The target was the KH domain of exosome complex component Rrp4 from Thermosphaera aggregans.

Target sequence: TEGVVVDVKPSKIPRLIGKRGSMYNLLTSMSGCEITIAQNGFVWLKCHDENRAKVLIQAIKLIELKA

Starting nanobody, numbered sequentially along the chain: EVQLQASGGGFVQPGGSLRLSCAASGATGNSYRMGWFRQAPGKEREFVSAIRVHGRPYHYYADSVKGRFTISRDNSKNTVYLQMNSLRAEDTATYYCAWWERLDLYASKLYWGQGTQVTVSS

Predicted structure:
Amino acid sequence: TEGVVVDVKPSKIPRLIGKRGSMYNLLTSMSGCEITIAQNGFVWLKCHDENRAKVLIQAIKLIELKA
Amino acid sequence: EVQLQASGGGFVQPGGSLRLSCAASGATGNSYRMGWFRQAPGKEREFVSAIRVHGRPYHYYADSVKGRFTISRDNSKNTVYLQMNSLRAEDTATYYCAWWERLDLYASKLYWGQGTQVTVSS
Repeated sequence: TEGVVVDVKPSKIPRLIGKRGSMYNLLTSMSGCEITIAQNGFVWLKCHDENRAKVLIQAIKLIELKA
Repeated sequence: EVQLQASGGGFVQPGGSLRLSCAASGATGNSYRMGWFRQAPGKEREFVSAIRVHGRPYHYYADSVKGRFTISRDNSKNTVYLQMNSLRAEDTATYYCAWWERLDLYASKLYWGQGTQVTVSS
């Protein structure tokens, strides 16, 4: 597979990165996935396991929706 | 599966222009967007541009190419075009056509084909 793209509002991207990258590091560490975040809100995930990708997608959606 | 055919790369001087084409064929299921990523040697692959392929077009650009690149579509041919103007040395890369298959409201599977080389050199 070539990976998965999650659409995130650009205004919410700072939440995914976190202070000093804290959220980004947590998400990569928790999932074991590579995460590439584009400025326009395209979040590209590369995971070895489809279940890990599903969990990561849900976490990203929760972070985007919760203030 | 969807197959992507990218073409239009080449050598060009700084300030020049090129037009890339990408045609999709095969089973298209839940298609959502088509577009372009690029990768220079020793660097990670990065997003360049995308366009929605259904409904009203919506155009997406990386900040580094806004104002210089224009993406367009011809849905009758399942083809997108990337017009690249005011090219710079840093645009030198292999350009990969990309295709998004919708999984749900917020997520898409990403596919791409073989790349086409763009080289900007004086």

All structures and outcomes reported here came from computation, and no affinity was measured.

Taken as a set, A50N, S108Y and Y111F gave a variant predicted to bind less tightly than the starting design, the current lead at that point. The binder's Ser108, in CDR3, had formed a backbone hydrogen bond with Val5 in a target strand, while Ala50 in CDR2 and Tyr111 in CDR3 only grazed the target's Phe42 and Glu2. The variant could not be placed reliably. A bulky tyrosine may have disturbed the backbone pairing, but no substitution could be singled out.

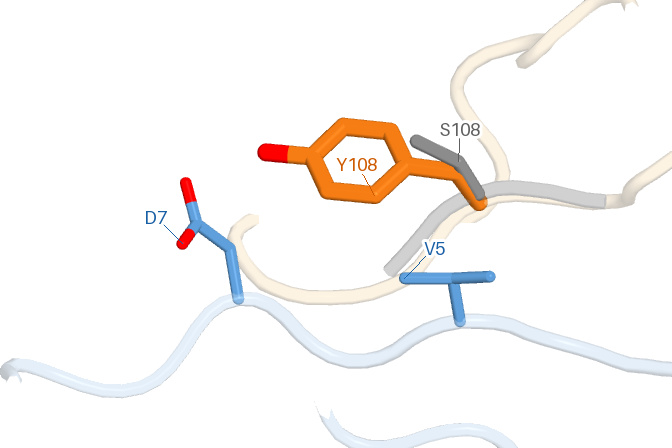
S108Y near the target's Val5 and Asp7, with the old side chain in gray, the new one in orange and target residues in blue. Here and below, any dashes link polar atoms that lie close in one sampled model; the discussion ignores those that don't recur across predictions.

Following K109R, the complex was predicted to be about as stable as before. Lys109 in CDR3 had rested against Thr1, in a target loop. Arginine preserved both that contact and the positive charge, and added a salt bridge to the target's Glu50. Exposed ion pairs compete with water, which may explain the lack of benefit. The substitution was not retained.

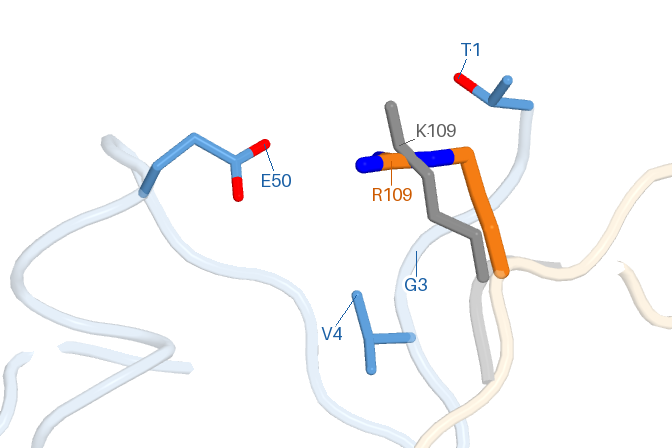
K109R with the target's Thr1, Gly3, Val4 and Glu50.

With R33D, Y106F and S108G introduced, the predicted affinity fell. In the current lead, Arg33 of CDR1 formed a salt bridge with the target's Asp7 and lay against Phe42. Tyr106 of CDR3 paired its backbone with that of Asp7 and leaned on Lys61 in a target helix. No dependable binding mode emerged. Repulsion between the two aspartates was plausible, as was a loosening of CDR3 by the glycine.

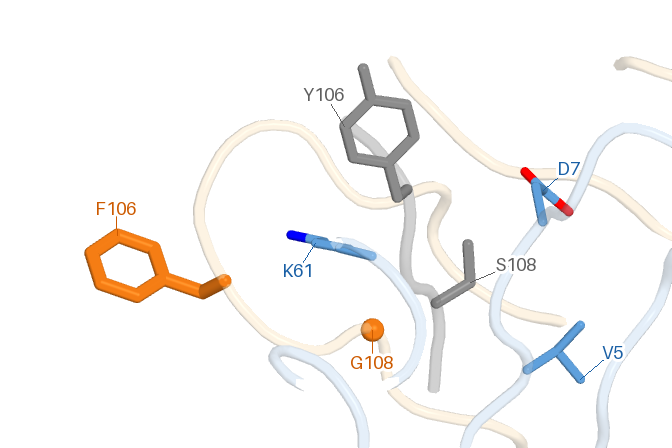
Y106F and S108G laid onto the earlier pose, beside the target's Val5, Asp7 and Lys61.

Y32V, R33I and Y111F together probably impaired binding, according to the prediction. The binder's Tyr32, in CDR1, had only brushed the target's Asp7, and Tyr111 was similarly peripheral. Isoleucine could not reproduce the salt bridge of Arg33, making it the likeliest cause, although the variant's position on the target was too uncertain to confirm this.

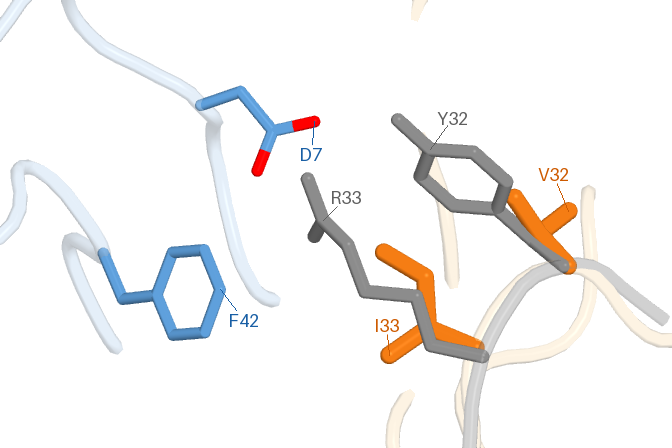
R33I and Y32V superimposed on the earlier pose, with the target's Asp7 and Phe42.

The combination of S108T, L110Q and Y111F was flagged for a possible loss of predicted affinity. Leu110 in CDR3 had hydrogen-bonded through its backbone to the target's Gly3, with its side chain against Val5 and Trp44. Polar glutamine would suit that hydrophobic surface poorly, but the variant had no reliable pose and the three effects could not be separated.

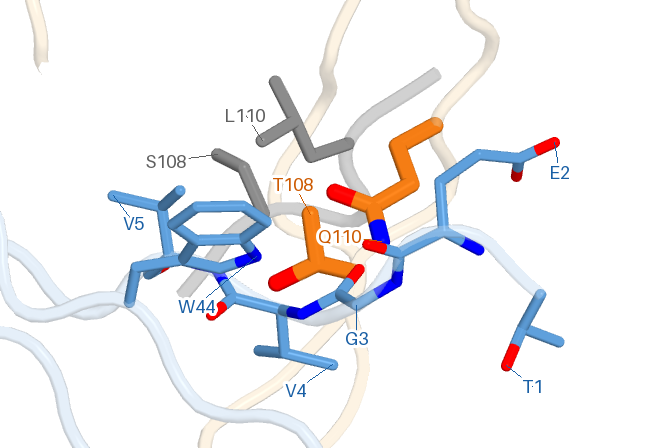
L110Q and S108T laid onto the earlier pose, near the target's Gly3, Val5 and Trp44.

Our model estimated that A107V boosted binding. Ala107 in CDR3 had made only glancing contact with the target's Val4, Val5 and Ile57, whereas valine settled against Ile57 in the helix. The larger branched side chain presumably buried more hydrophobic surface, enough to outweigh the accompanying loss of a salt bridge between the binder's Arg102 and the target's Asp7. This variant became the current lead.

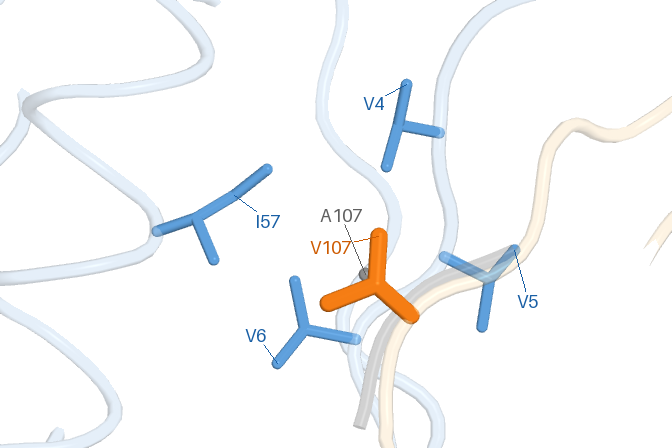
A107V among the target's Val4, Val5, Val6 and Ile57.

Taken together, W100Y, S108M and K109Q gave a variant expected to bind far less tightly than the current lead. Trp100 in CDR3 had covered the target's Val5 and Phe42, and a smaller, more polar ring might have shielded them less well. However, the serine paired with Val5 and the lysine beside Thr1 changed too, and no trustworthy pose was available to apportion the loss.

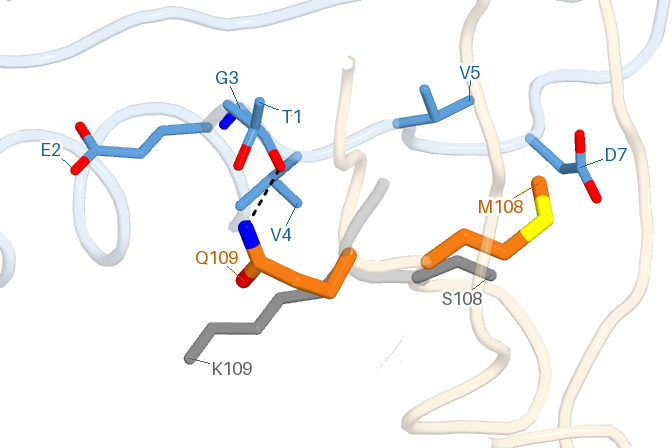
S108M and K109Q beside the target's Thr1, Gly3, Val5 and Asp7.

Following R33Q, S108T and Y111A, the modelled complex was much less stable. Glutamine lacked the charge with which Arg33 engaged the target's Asp7, and threonine added a branch next to the backbone bonded to Val5. Alanine removed the ring of Tyr111, which in the current lead lay against the target's Thr1. Any of these might have contributed, since the binding mode was unresolved.

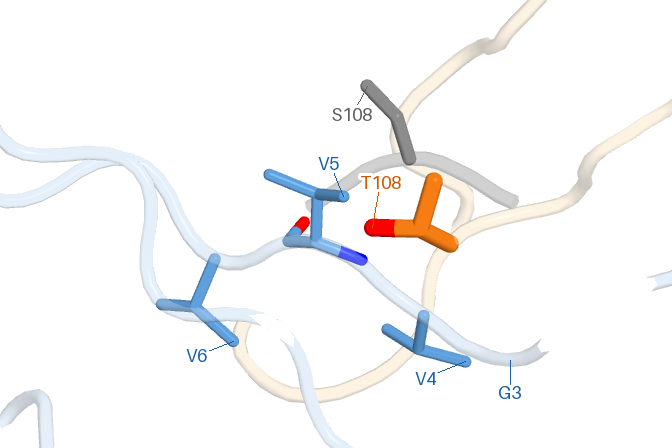
S108T placed on the earlier pose, alongside the target's Gly3, Val4, Val5 and Val6.

With L110V introduced, the computed affinity fell. In the current lead, Leu110 made backbone hydrogen bonds to the target's Glu2 and Gly3 and touched both Val5 and Trp44. Valine kept Gly3 and Val5 but lost Glu2 and Trp44. Although still hydrophobic, it was apparently too short to reach the tryptophan ring.

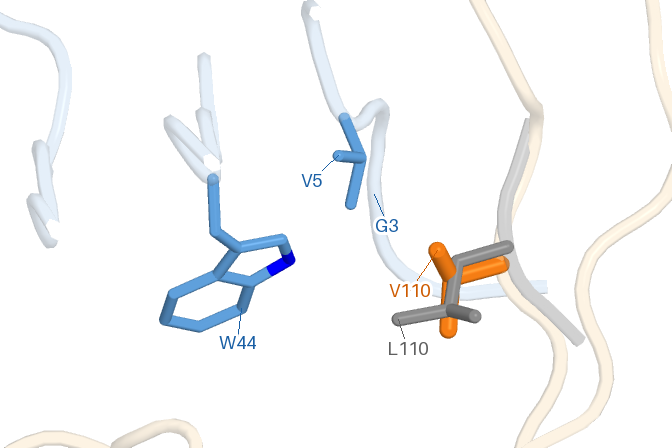
L110V with the target's Gly3, Val5 and Trp44.

Y106L probably impaired binding severely, as judged by the model. Tyr106 had combined a backbone bond to the target's Asp7 with packing on Lys61, whose long aliphatic stem suits a flat aromatic ring. Leucine may have been a poor replacement for that ring, although the variant could not be positioned with any certainty.

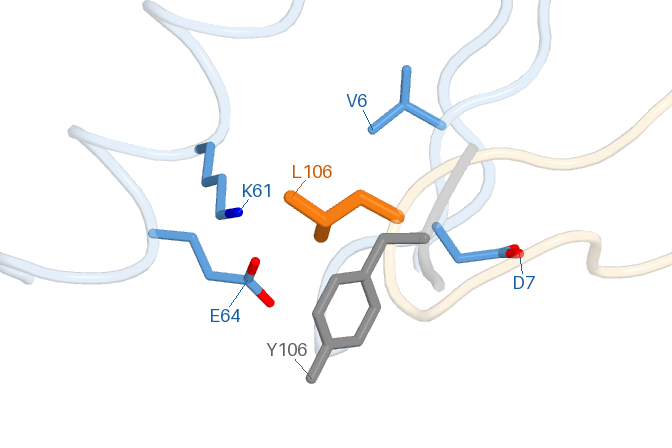
Y106L near the target's Val6, Asp7, Lys61 and Glu64.

R33E was flagged for a possible large loss of predicted affinity. It replaced the binder's salt-bridge partner for the target's Asp7 with a like charge and removed the long side chain lying on Phe42. No credible pose remained. As a lone substitution, it supported the inference that arginine mattered here, in line with the aspartate, isoleucine and glutamine variants.

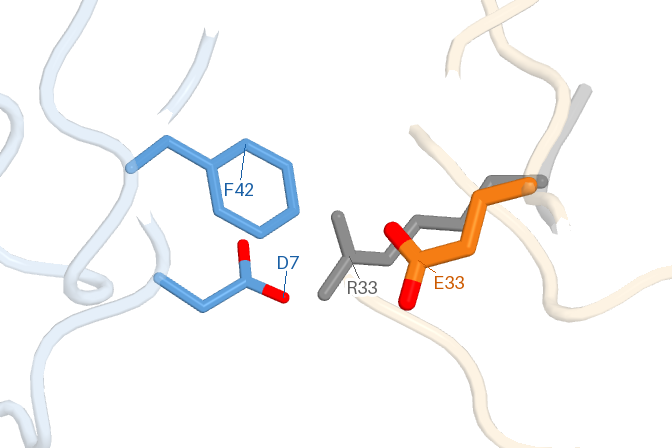
R33E laid onto the earlier pose, with the target's Asp7 and Phe42.

Our model estimated that S108G alone greatly diminished binding. The bond from Ser108 to the target's Val5 used backbone atoms that glycine also has, yet the variant could not be placed reliably. Glycine's flexibility may have made the paired conformation costlier to hold. The larger residues tried here may have fitted poorly for other reasons, but none was tested alone.

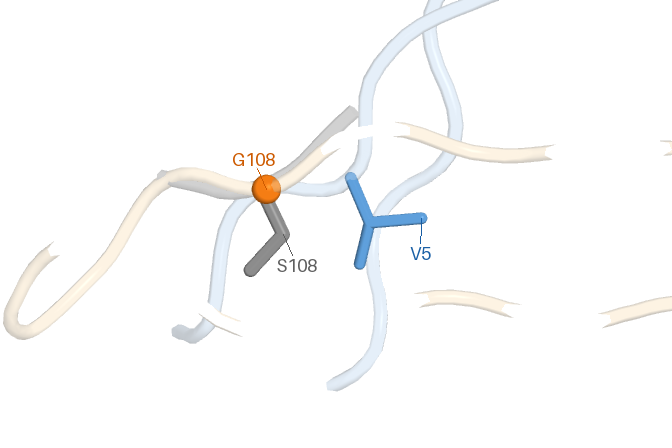
S108G opposite the target's Val5.

Taken jointly, Y32I, Y106L and L110V gave a variant predicted to bind less tightly than the current lead. Ile32 lost tyrosine's faint contact with the target's Asp7. Leu106 kept the backbone bond to Asp7 but rested on that residue instead of Lys61. Val110 retained the bonds to Glu2 and Gly3, yet again missed Trp44. The contacts did not explain why this combination fared less badly than Y106L alone.

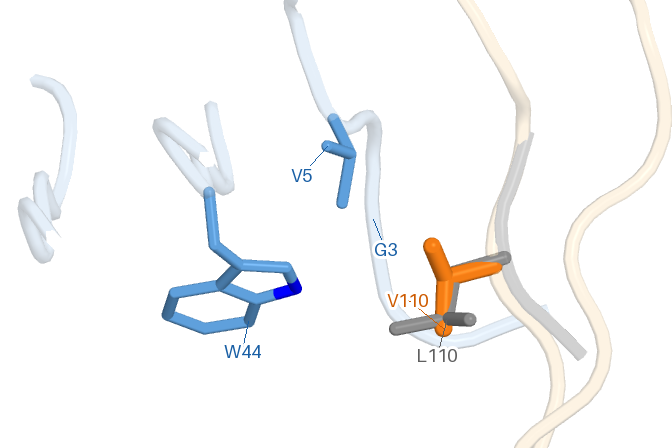
L110V in the combined variant, with the target's Gly3, Val5 and Trp44.

Following L110M, the complex was computed to be less stable. Methionine preserved leucine's packing on the target's Val5 and Trp44 and its backbone bond to Gly3, but not the bond to Glu2. Reaching the tryptophan was therefore insufficient, and leucine's branched, less flexible shape may have fitted the site better.

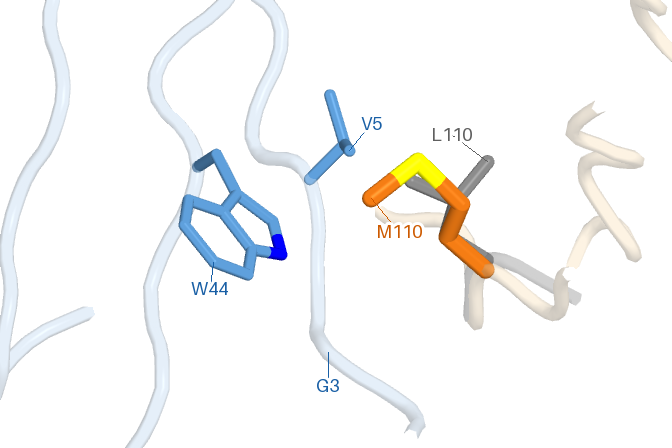
L110M against the target's Gly3, Val5 and Trp44.

With D104S, L105S and K109R introduced, the predicted affinity rose sharply. The binder's Asp104 and Leu105, both in CDR3, had made no lasting contact with the target. Ser104 made none either, Ser105 merely skimmed the target's Asp7, and Arg109 lay on Thr1 as lysine had, this time without bridging to Glu50. These contacts did not account for the gain. K109R had been neutral in the starting design, so the serines may have helped, perhaps by changing the loop's conformational preferences or removing negative charge, but neither was isolated. All three substitutions passed into the current lead.

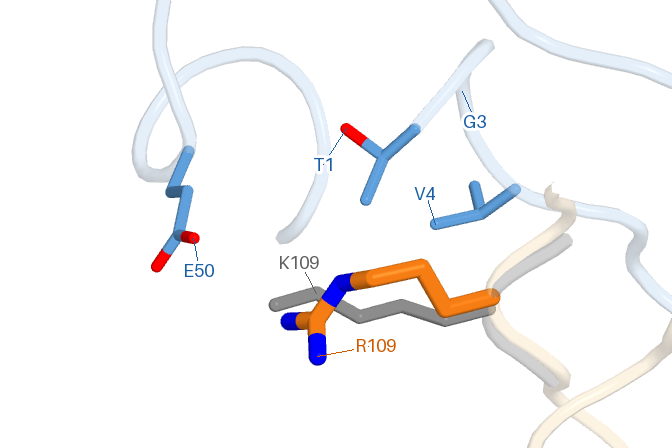
K109R in the combined variant, with the target's Thr1, Gly3, Val4 and Glu50.

N30S, W100A and L110F together probably impaired binding a great deal, by the model's estimate. Asn30 in CDR1 had no persistent target contact, whereas Trp100 and Leu110 jointly covered the target's Val5, Phe42 and Trp44. Alanine could have left a cavity and phenylalanine could have crowded the site, but without a dependable pose both explanations remained conjecture.

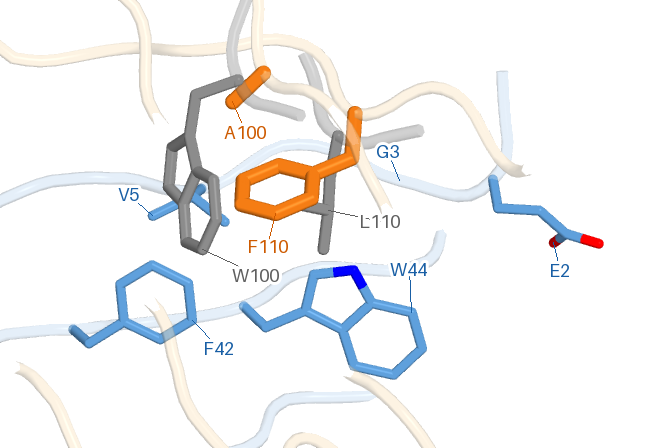
L110F and W100A near the target's Val5, Phe42 and Trp44.

Y106Q was flagged for a possible decline in predicted affinity. Glutamine kept tyrosine's backbone bond to the target's Asp7 and its contact with Lys61, and added hydrogen bonds to the Asp7 backbone and to Glu64. The extra polar contacts apparently did not compensate for losing the ring, perhaps because they only replaced bonds to water.

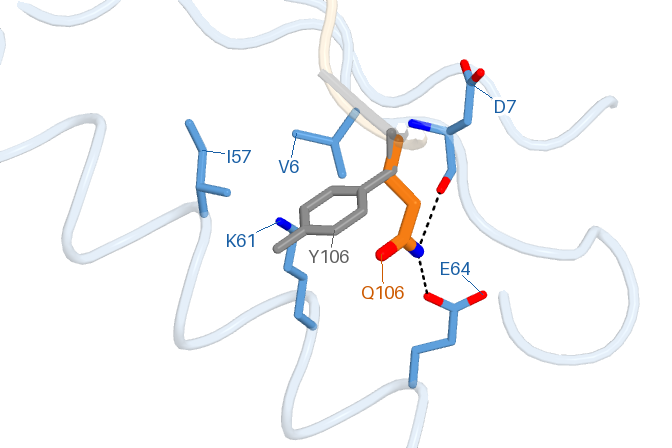
Y106Q with the target's Asp7, Lys61 and Glu64.

Our model estimated that Y106I strongly diminished binding. Isoleucine retained both the backbone bond to the target's Asp7 and the packing on Lys61, but the framework residue Arg45 lost contact with the target's Trp44. That change elsewhere suggested a shift in how the binder sat. Together with leucine and glutamine, it pointed to a preference for tyrosine's shape over hydrophobicity or hydrogen bonding alone.

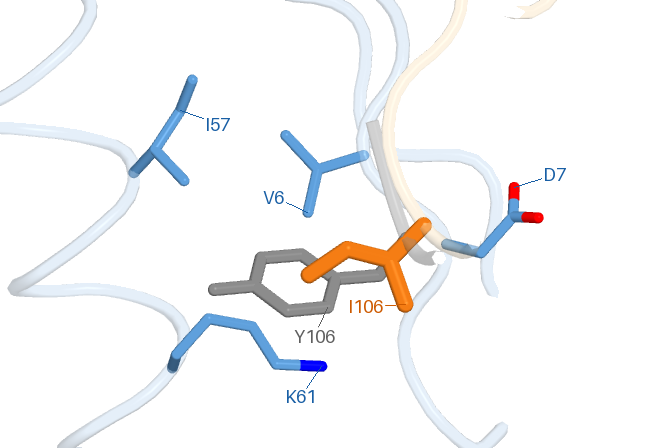
Y106I with the target's Val6, Asp7, Ile57 and Lys61.

The best design overall carried D104S, L105S, A107V and K109R. It was predicted to bind far better than the starting nanobody, although its modelled interface was only moderately certain.

Final sequence: EVQLQASGGGFVQPGGSLRLSCAASGATGNSYRMGWFRQAPGKEREFVSAIRVHGRPYHYYADSVKGRFTISRDNSKNTVYLQMNSLRAEDTATYYCAWWERLSSYVSRLYWGQGTQVTVSS

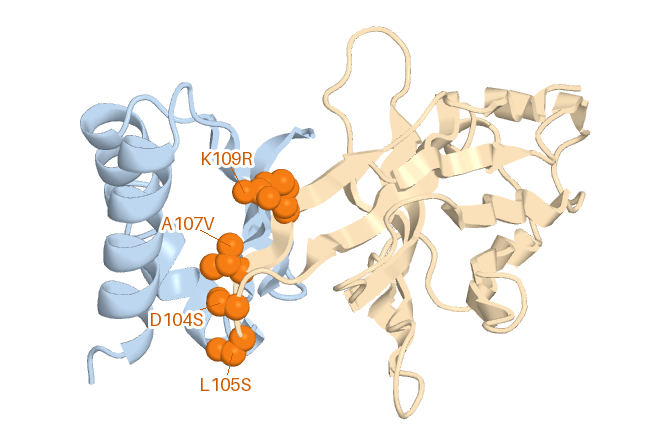
The whole final complex, with the target in pale blue, the binder in pale orange and side chains differing from the start as orange spheres.

The predictions favored a binder whose CDR3 ran along the target strand from Glu2 to Asp7, pairing through the backbones of Tyr106, Ser108 and Leu110. The preferred side chains were arginine at binder position 33, opposite the target's Asp7, tyrosine at 106 against Lys61, valine at 107 against Ile57, serine at 108, and leucine at 110 across Val5 and Trp44. Trp100 covered the target's Val5 and Phe42, though it was only ever replaced in combination. The framework, which was not varied, supplied Phe47 and Tyr60 against Phe42, and Arg45 and Trp112 against Trp44. Serines at 104 and 105 with arginine at 109 were favored as a group.

The predictions argued against an acidic residue at 33, glycine at 108, non-aromatic replacements at 106, and a shorter or more flexible side chain at 110. An added salt bridge or hydrogen bond did not by itself improve predicted binding, whereas closer hydrophobic packing on the target's Ile57 appeared to do so.